# Recognition of a DUF5615 protein by an antibody Fv

The target, a bacterial DUF5615 domain-containing protein, presents a chemically mixed site. Its helices carry acidic, basic and nonpolar side chains close together, and a histidine-bearing loop leads into a strand where arginines alternate with hydrophobic residues. Any partner that covers such a surface must compensate for the water it strips from the polar groups.

Target sequence: MIKFLLDQNLSPKTVAFLRSLGWEAKDLRELGKSGADDHEIYELAKAGNWIFVTYDLDFSRRFMADKKLEGLILLRVHPQTVEILHPVLQDFLQKVKPEDLRGSIATLELHRYRLRKVRG

Starting Fv: VH: QVQLVQSGAEVKKPGSSVKVSCKASGGTLNKHKVHWVRQAPGQGLEWMGIIYPRTGNAYYNQRFKGRVTITADESTSTAYMELSSLRSEDTAVYYCAREQDFFDSSGYLGVWGQGTLVTVSS VL: DIVMTQTPLSLSVTPGQPASISCRSSQSLEDIFGDSLLHWYLQKPGQSPQLLIYEASNRFSGVPDRFSGSGSGTDFTLKISRVEAEDVGVYYCMQFKEVPLTFGQGTKLEIK

Here is the predicted structure of the unmutated complex.
């Protein structure tokens, strides 16, 4: 079952939005991990087999290096408002097959997405 | 194999609006983004905007801000582009194009409609 | 906006001879995976544009192998190893890196 963990710099409205689309989702605040550094956050996402959702490119680099995340969605939308982000997420999640997220990095932009397998 | 069939040529007066349709034949639009591109006589190609027909979410080139509206009807596999407050400079051929989606590459326009000439004259 | 500049704007070629078209972008077209978000289209007389090359170097299905694309970053080239009569038309490069999507001015290829 695919489940999403949202980085704490995403709005709580985005967790609610993903749930309204029928997805299992939590943010780091819900796990009591506000203020954790990037290393701790990454280890948490690995241990829980979360598809991690973030704006931070450094998480994609870590994933490409160790290949241990369940998956990653890297957000590349600007401005970083829910009015822009939520339609982009809706479009992507209605198009992508859940099994294709496993072991992959997805980059989401306003006009396109890209999905690349990291773990074969 | 999918084809995009557009509505016929139109002659319009300045200040009016035009709505061009783009229907998929031999396939569907509902999992593919659709772009609109125009070409003024003797000129190059100009991107106008994009829509995802399944959600209805559309995004526009800012130079057309407030004048272009892109919509879609998923049930009929048809996309629409409406351009308002027409000027003589809007005389062009208007194309729809569907993205060709592959797992590891997306965003290129692999299927194009035949084009719709819109002439704006007094 | 990313500005796309093609050279030459017009090209007259003897059948059987090679042709080369350059496309330069005002900023890098590489994505985070290192892929070039640059495509080439041909618009034959009286027709809609048709895709030739995607992501700088990949031939689209059905495109003859005399067409090839190369380049990265800001500099890209389309080559035709031996021009045929059916290759006449206007060639456009297009960046797909960021909105608004933009095209080069076009290169008109004619047979002399």
């Amino acid at each position: 079952m695919i489940k999403f963990l949202l980085d704490q710099n995403l709005s709580p409205k985005t967790v609610a939005f993903l749930r309204s689309l029928g997805w299992e989702a939590k943010d780091l605040r819900e796990l009591g991990k506000s203020g954790a550094d990037d290393h701790e956050i990454y280890e948490l996402a690995k241990a829980g087999n979360w598809i991690f959702v973030t704006y931070d490119l450094d998480f994609s680099r870590r994933f490409m290096a160790d290949k241990k995340l369940e998956g990653l969605i890297l957000l590349r939308v600007h401005p970083q408002t829910v009015e822009i982000l939520h339609p982009v997420l809706q479009d992507f999640l209605q198009k992508v097959k859940p099994e294709d997220l496993r072991g992959s990095i997805a980059t989401l932009e306003l006009h396109r997405y890209r999905l690349r397998k990291v773990r074969g | 194999q999918v084809q995009l069939v557009q509505s016929g040529a139109e002659v319009k007066k300045p200040g009016s609006s035009v709505k061009v349709s783009c229907k998929a034949s031999g396939g569907t639009l509902n999992k593919h983004k659709v772009h609109w591109v125009r070409q003024a006589p003797g000129q190059g190609l100009e991107w106008m905007g994009i829509i995802y027909p399944r959600t209805g979410n559309a995004y526009y080139n800012q130079r057309f801000k407030g004048r272009v509206t892109i919509t879609a009807d998923e049930s009929t596999s048809t996309a629409y582009m409406e351009l308002s407050s027409l000027r003589s400079e809007d005389t062009a051929v208007y194309y729809c194009a569907r993205e060709q989606d592959f797992f590891d590459s997306s965003g290129y326009l692999g299927v194009w409609g035949q084009g719709t000439l819109v002439t704006v004259s007094s | 906006d990313i500005v796309m500049t093609q050279t030459p704007l017009s090209l007259s070629v003897t059948p059987g001879q090679p042709a080369s078209i350059s496309c330069r972008s005002s900023q890098s077209l590489e994505d985070i995976f290192g892929d070039s978000l640059l495509h080439w289209y041909l618009q034959k007389p009286g027709q809609s544009p048709q895709l030739l090359i995607y992501e700088a170097s990949n031939r689209f299905s059905g495109v003859p192998d005399r067409f090839s694309g190369s380049g990265s970053g800001t500099d890209f080239t389309l080559k035709i190893s031996r021009v045929e009569a059916e290759d006449v038309g206007v060639y456009y490069c297009m960046q797909f890196k960021e909105v608004p999507l933009t095209f080069g001015q076009g290169t008109k290829l004619e047979i002399k």

Every structure and effect described here comes from computational prediction, and none is measured. Numbering is sequential along each chain and follows no antibody convention. Binder residues are marked VH or VL, and unmarked residues belong to the target.

In the starting complex, CDR-H2 lies against the helix bearing Asp91, CDR-L3 meets His111, and carboxylates of CDR-L1 pair with Arg112 and Arg114. Each mutant is made from the parent, the best design so far, and its substitutions are carried forward only if it improves on that parent.

## VL L101H

Per the model, VL L101H probably lowers affinity sharply. In the parent, VL Leu101 of CDR-L3 rests against His111. The mutant cannot be placed reliably on the target, so its contacts are unknown. A polar imidazole may be a poor replacement for the aliphatic surface beside His111.

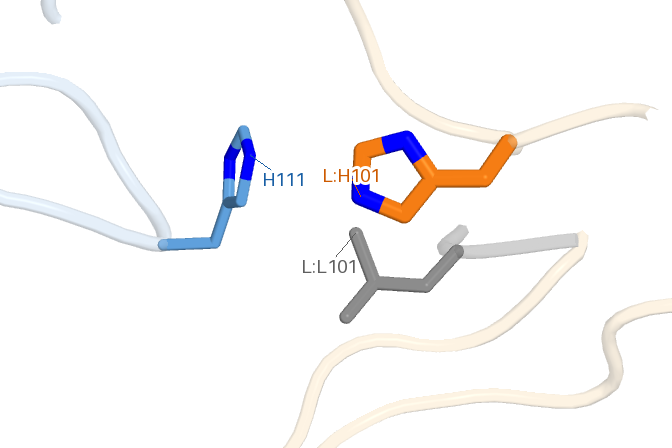
VL L101H beside target His111, with the old side chain in gray, the new one in orange and the target's residues in blue. The close-ups each come from a single predicted structure, whose polar contacts are dashed; a bond that most other predictions lack is treated as absent in the text.

## VL E98Y

The predicted result for VL E98Y is an essentially neutral change, and the parent stays. Glutamate and tyrosine alike only graze His111 from this CDR-L3 position. Tolerance of such different side chains suggests that it lies at the margin of the interface.

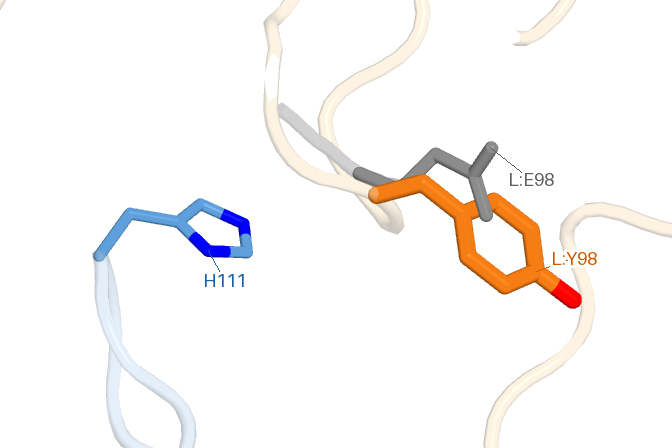
VL E98Y beside target His111.

## VH N57K and VL F96T

Compared with the parent, VH N57K with VL F96T produces tighter predicted binding. In CDR-H2, VH Asn57 hydrogen-bonds to Gln90, Asp91 and the backbone of Pro87, whereas lysine simply lies against Pro87. VH Thr55 also releases Gln90 and Asp91. In CDR-L3, threonine gives up the packing of VL Phe96 against His111 and Arg112, but its backbone now hydrogen-bonds to Arg112 as well as His111.

Meanwhile VH Lys33 settles against His111 and Tyr113, close to the like charge of Lys95. Better seating on the target loop may outweigh the bonds lost on the helix, although this mutant cannot apportion the credit. Both substitutions enter the new parent.

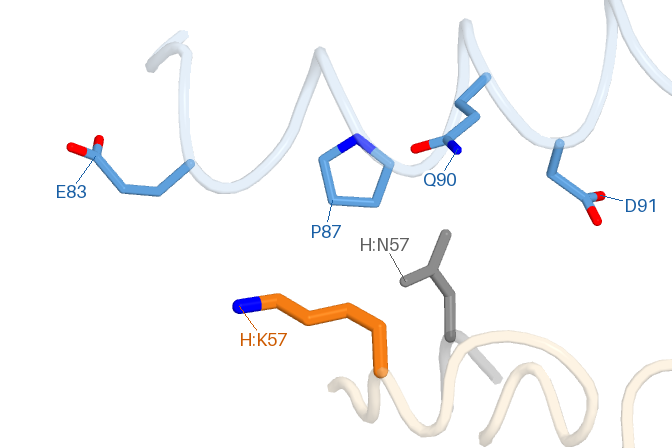
VH N57K with target Glu83, Pro87, Gln90 and Asp91.

## VH I50L and VH F103H

The model indicates that VH I50L with VH F103H probably weakens affinity greatly. At VH position 50 in CDR-H2, either isomer contacts His111. In CDR-H3, VH Phe103 nestles among Phe92, Val96, Tyr113 and Leu115, while histidine makes only a backbone hydrogen bond to Tyr113.

The backbone of VH Phe102 gains a bond to Tyr113, but VH Lys33 and VH Asp104 lose contacts with that residue, and VL Asp31 loses its salt bridge to Arg112. Vacating the hydrophobic cluster is a plausible cause, though a cost from VH I50L cannot be excluded.

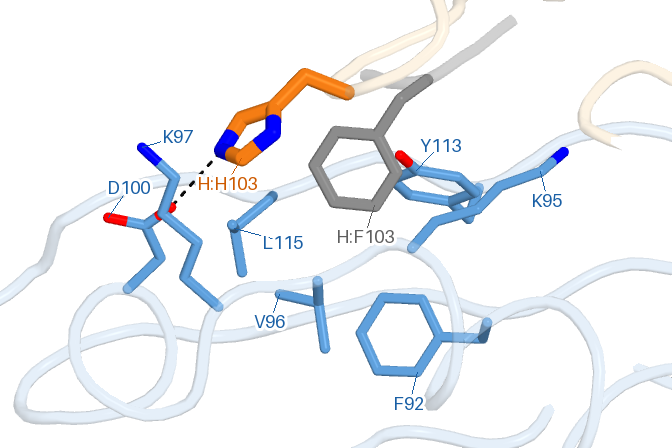
VH F103H with target Phe92, Lys95, Val96, Lys97, Asp100, Tyr113 and Leu115.

## VH D104S

For VH D104S, the prediction is a large setback. VH Asp104 fastens CDR-H3 to the target strand: it pairs backbone to backbone with Tyr113, packs against Leu115 and hydrogen-bonds to its main chain, and forms a salt bridge with Arg116. Serine holds no lasting contact.

VH Ser105 also loses its backbone pairing with Tyr113, VH Tyr59 its bond to Ile84, and VL Phe33 its contact with Thr107, while VH Phe103 gains Lys95. The aspartate appears to keep the loop in register with the strand.

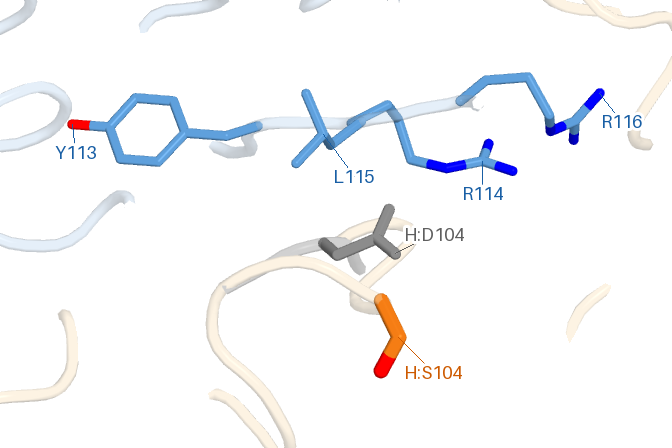
VH D104S with target Tyr113, Arg114, Leu115 and Arg116.

## VH K33V and VL D31Q

Relative to the parent, VH K33V with VL D31Q gives much looser modelled binding. VH Lys33 of CDR-H1 pairs with Asp91 and lies along His111 and Tyr113, and VL Asp31 of CDR-L1 bridges Arg112 and Arg114. Valine is short and nonpolar, and glutamine carries no charge. No dependable complex emerges for the mutant, and either change could be responsible.

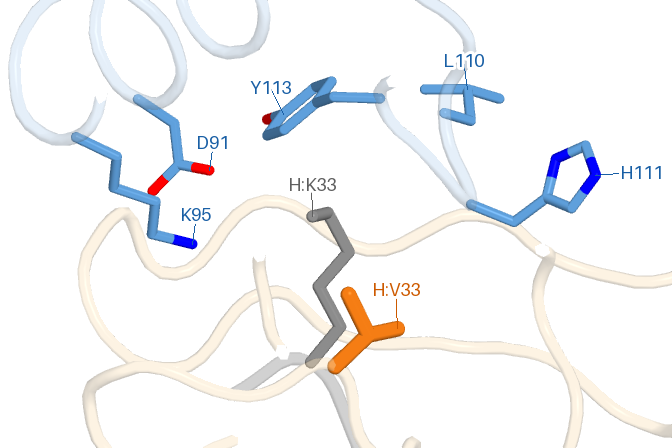
VH K33V, laid onto the parent's pose, with target Asp91, Lys95, Leu110, His111 and Tyr113.

## VH D104N and VL F33D

According to the model, VH D104N with VL F33D probably lowers affinity by a wide margin. Although asparagine resembles aspartate in shape, VH Asn104 loses the hold on the strand and merely brushes Tyr113. In CDR-L1, VL Phe33 covers Ile105, Thr107, Arg114 and Arg116. Aspartate there forms salt bridges with these arginines but leaves Ile105 and Thr107.

Elsewhere, VH Arg54 meets Gln94 and VH Glu99 pairs with Lys95. The new ion pairs apparently cannot replace the lost backbone pairing and nonpolar contact.

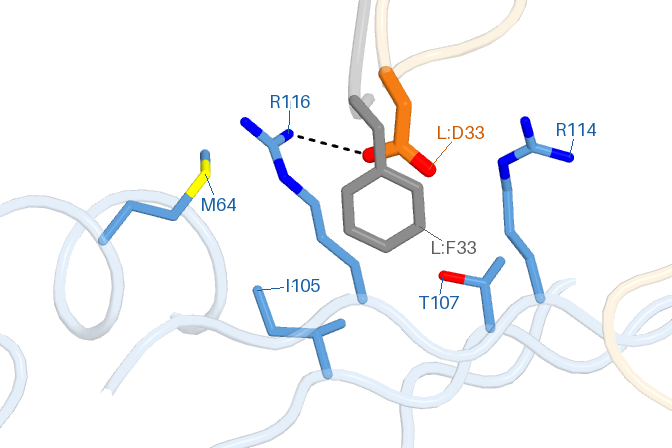
VL F33D with target Met64, Ile105, Thr107, Arg114 and Arg116.

## VH K31E and VL F33S

The computed verdict on VH K31E with VL F33S is a severe setback. VH Lys31 of CDR-H1 bonds to Lys95 through its backbone, as glutamate could in principle also do. Serine, however, cannot span the surface from Ile105 to Arg116 that VL Phe33 covers. Loss of the ring is a reasonable suspect, but the substitutions come together and the mutant's binding geometry is uncertain.

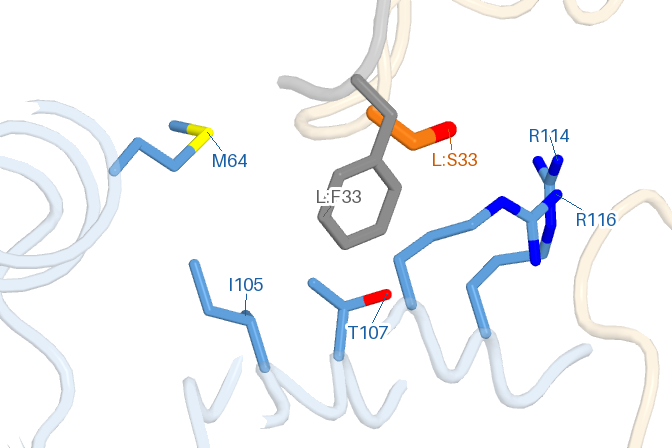
VL F33S, laid onto the parent's pose, with target Met64, Ile105, Thr107, Arg114 and Arg116.

## VH R54N

Set against the parent, VH R54N is predicted to bind more tightly. VH Arg54 of CDR-H2 scarcely reaches Gln94, whereas asparagine hydrogen-bonds to Asp91 and Gln94. Nearby, VH Tyr52 gains contact with Leu110. A short amide both donates and accepts hydrogen bonds and has little flexibility to lose, which probably suits this helix face. The mutant becomes the parent.

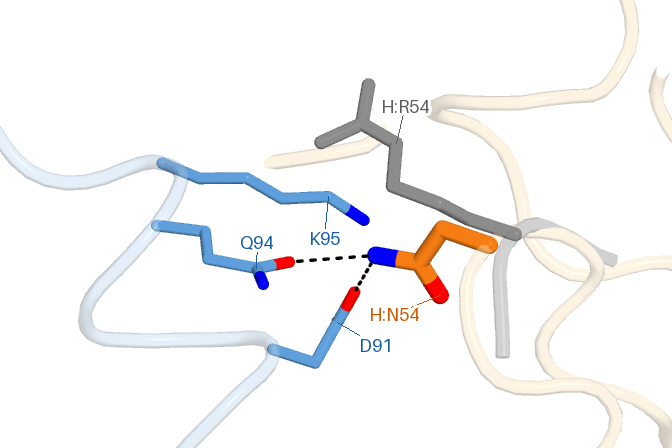
VH R54N with target Asp91, Gln94 and Lys95.

## VH D104S in the VH Asn54 background

Per the model, VH D104S probably lowers affinity steeply in this parent too. Here the aspartate pairs with Arg114 and bonds to the backbones of Tyr113 and Leu115. Serine again disengages, and VH Ser105 again loses Tyr113. VH Phe103 exchanges Leu115 for Lys95, and VH Thr55 gains Gln90. The added bonds on the helix seem unable to make up for a released strand.

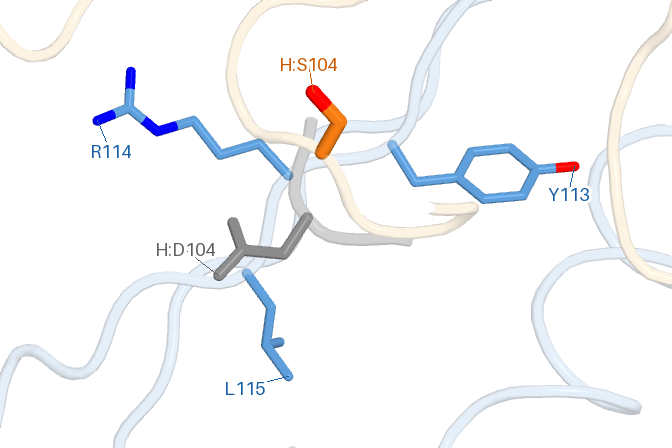
VH D104S with target Tyr113, Arg114 and Leu115.

## VL T96F

The reversion VL T96F amounts to a major predicted setback. Phenylalanine keeps threonine's backbone hydrogen bonds to His111 and Arg112 and even adds packing against them. Yet VH Phe103 loses Phe92 and Tyr113, and VH Asp104 loses its backbone pairing with Tyr113.

Bulk in CDR-L3 may therefore shift the target away from CDR-H3. This single substitution shows that the model favors VL Thr96 in its own right, at least in this parent.

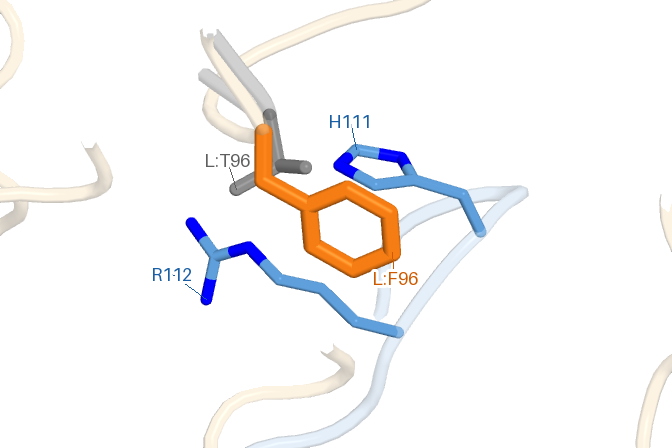
VL T96F with target His111 and Arg112.

## VH D104W and VL F33W

In comparison with the parent, VH D104W with VL F33W yields looser computed binding. VH Trp104 trades the aspartate's polar bonds for broad packing against Phe92, Val96, Ala106, Tyr113, Arg114 and Leu115, plus a hydrogen bond to Asp100. VL Trp33 retains Ile105, Thr107 and Arg116 but loses Met64 and Arg114.

VH Asn30 and VH Thr55 gain helix contacts, while VH Phe102 loses Lys95 and VH Phe103 loses Leu115. The decline is milder than with the other replacements of VH Asp104, so the new packing may compensate in part.

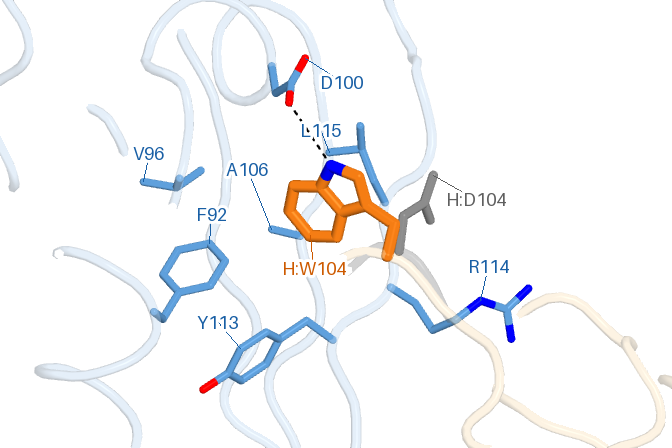
VH D104W with target Phe92, Val96, Asp100, Ala106, Tyr113, Arg114 and Leu115.

## VH K33T and VL D35I

The model suggests that VH K33T with VL D35I greatly reduces affinity. VH Thr33 lacks the lysine's reach to Asp91 and Tyr113 and only skims His111. In CDR-L1, VL Asp35 forms salt bridges with Arg114 and Arg116, whereas isoleucine hardly meets Arg114.

Neighboring contacts rearrange, with VH Tyr52 moving from Val88 to Tyr113 and VH Phe103 from Leu115 to Lys95. Both the shortened side chain and the loss of a countercharge for the arginines may contribute.

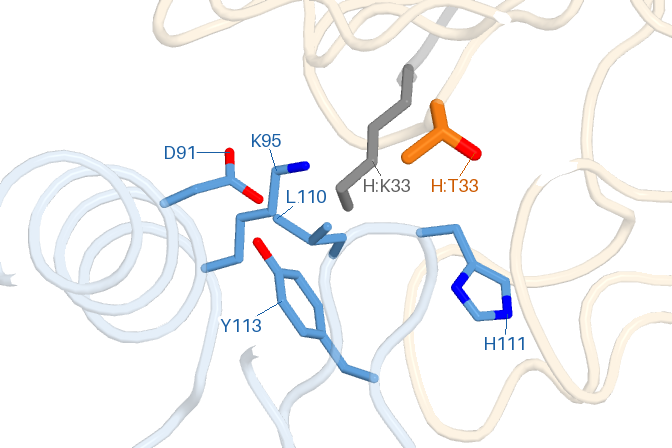
VH K33T with target Asp91, Lys95, Leu110, His111 and Tyr113.

## VL L101W

The modelled outcome of VL L101W is a large setback. Tryptophan abandons the leucine's contact with His111 and makes only glancing contact with Arg112. His111 instead meets VH Tyr52 and VH Tyr59, while VH Lys33, VH Tyr52 and VH Lys57 lose Asp91, Val88 and Pro87, respectively.

The indole seems to force a different docking geometry. Together with the histidine mutant, this points to a preference for a compact aliphatic side chain.

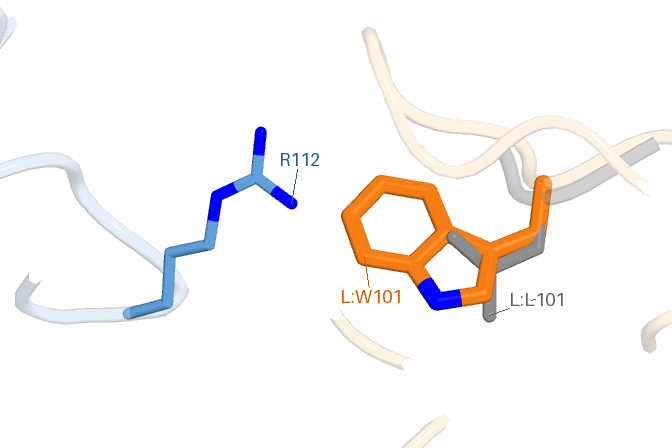
VL L101W beside target Arg112, with the parent laid onto the mutant's pose.

## VH K33R and VL K97L

Compared with the parent, VH K33R with VL K97L produces tighter predicted binding. VH Arg33 stays against Tyr113 and near Lys95, but lacks the lysine's salt bridge to Asp91 and contact with His111. VH Tyr52 also loses Val88. In CDR-L3, VL Lys97 only borders Glu109, His111 and Arg112, whereas VL Leu97 hydrogen-bonds to Arg112 through its backbone.

Removing a positive charge near Arg112 may help, but the contacts do not fully explain the gain, and neither substitution is tested alone. Both are kept.

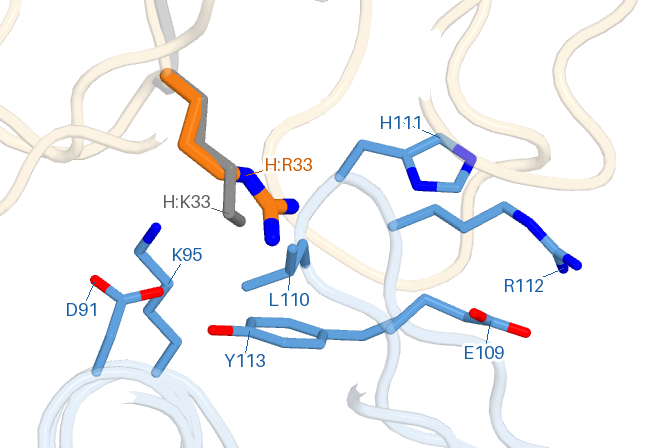
VH K33R with target Asp91, Lys95, Glu109, Leu110, His111, Arg112 and Tyr113.

## The resulting Fv

The best design overall combines VH K33R, R54N and N57K with VL F96T and K97L. It is predicted to bind far better than the starting Fv, and its interface is modelled with confidence.

Final Fv: VH: QVQLVQSGAEVKKPGSSVKVSCKASGGTLNKHRVHWVRQAPGQGLEWMGIIYPNTGKAYYNQRFKGRVTITADESTSTAYMELSSLRSEDTAVYYCAREQDFFDSSGYLGVWGQGTLVTVSS VL: DIVMTQTPLSLSVTPGQPASISCRSSQSLEDIFGDSLLHWYLQKPGQSPQLLIYEASNRFSGVPDRFSGSGSGTDFTLKISRVEAEDVGVYYCMQTLEVPLTFGQGTKLEIK

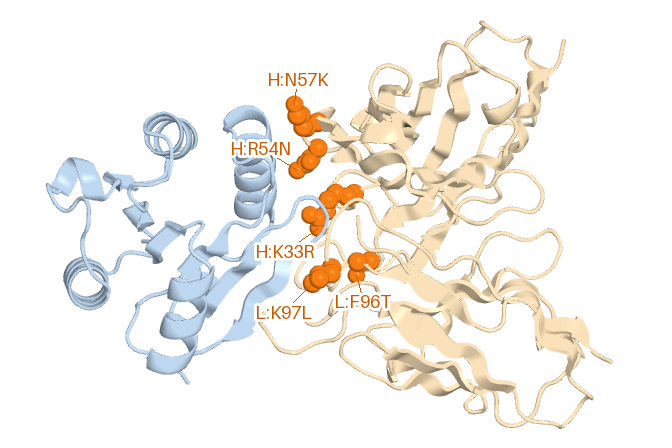
The whole final complex, with the target in pale blue, the binder in pale orange and the side chains that differ from the start as orange spheres.

## What the target asks of a binder

The predictions favor a CDR-H3 that lies in register with the target strand. Aspartate at VH 104 bonds to that strand and pairs with a nearby arginine, VH Ser105 extends the backbone pairing, and phenylalanine at VH 103 occupies the cluster of Phe92, Val96, Tyr113 and Leu115. In CDR-L1, the favored designs keep carboxylates at VL 31 and 35 for the target's arginines and phenylalanine at VL 33 over Ile105 and Thr107. The evidence for VH 103 and CDR-L1 comes only from paired substitutions.

Around His111 and Arg112, the model prefers moderate size, with leucine at VL 101 and threonine at VL 96. Leucine at VL 97 is favored in combination with arginine at VH 33, where a long basic side chain reaches Tyr113. On the helix, a short amide at VH 54 suits Asp91 and Gln94.

The predictions argue against aromatic rings at VL 96 and 101, against replacing VH Asp104, and against combinations that make the phenylalanines at VH 103 or VL 33 polar or remove the CDR-L1 charges. Added local contacts are not expected to help when they cost CDR-H3 its hold on the strand.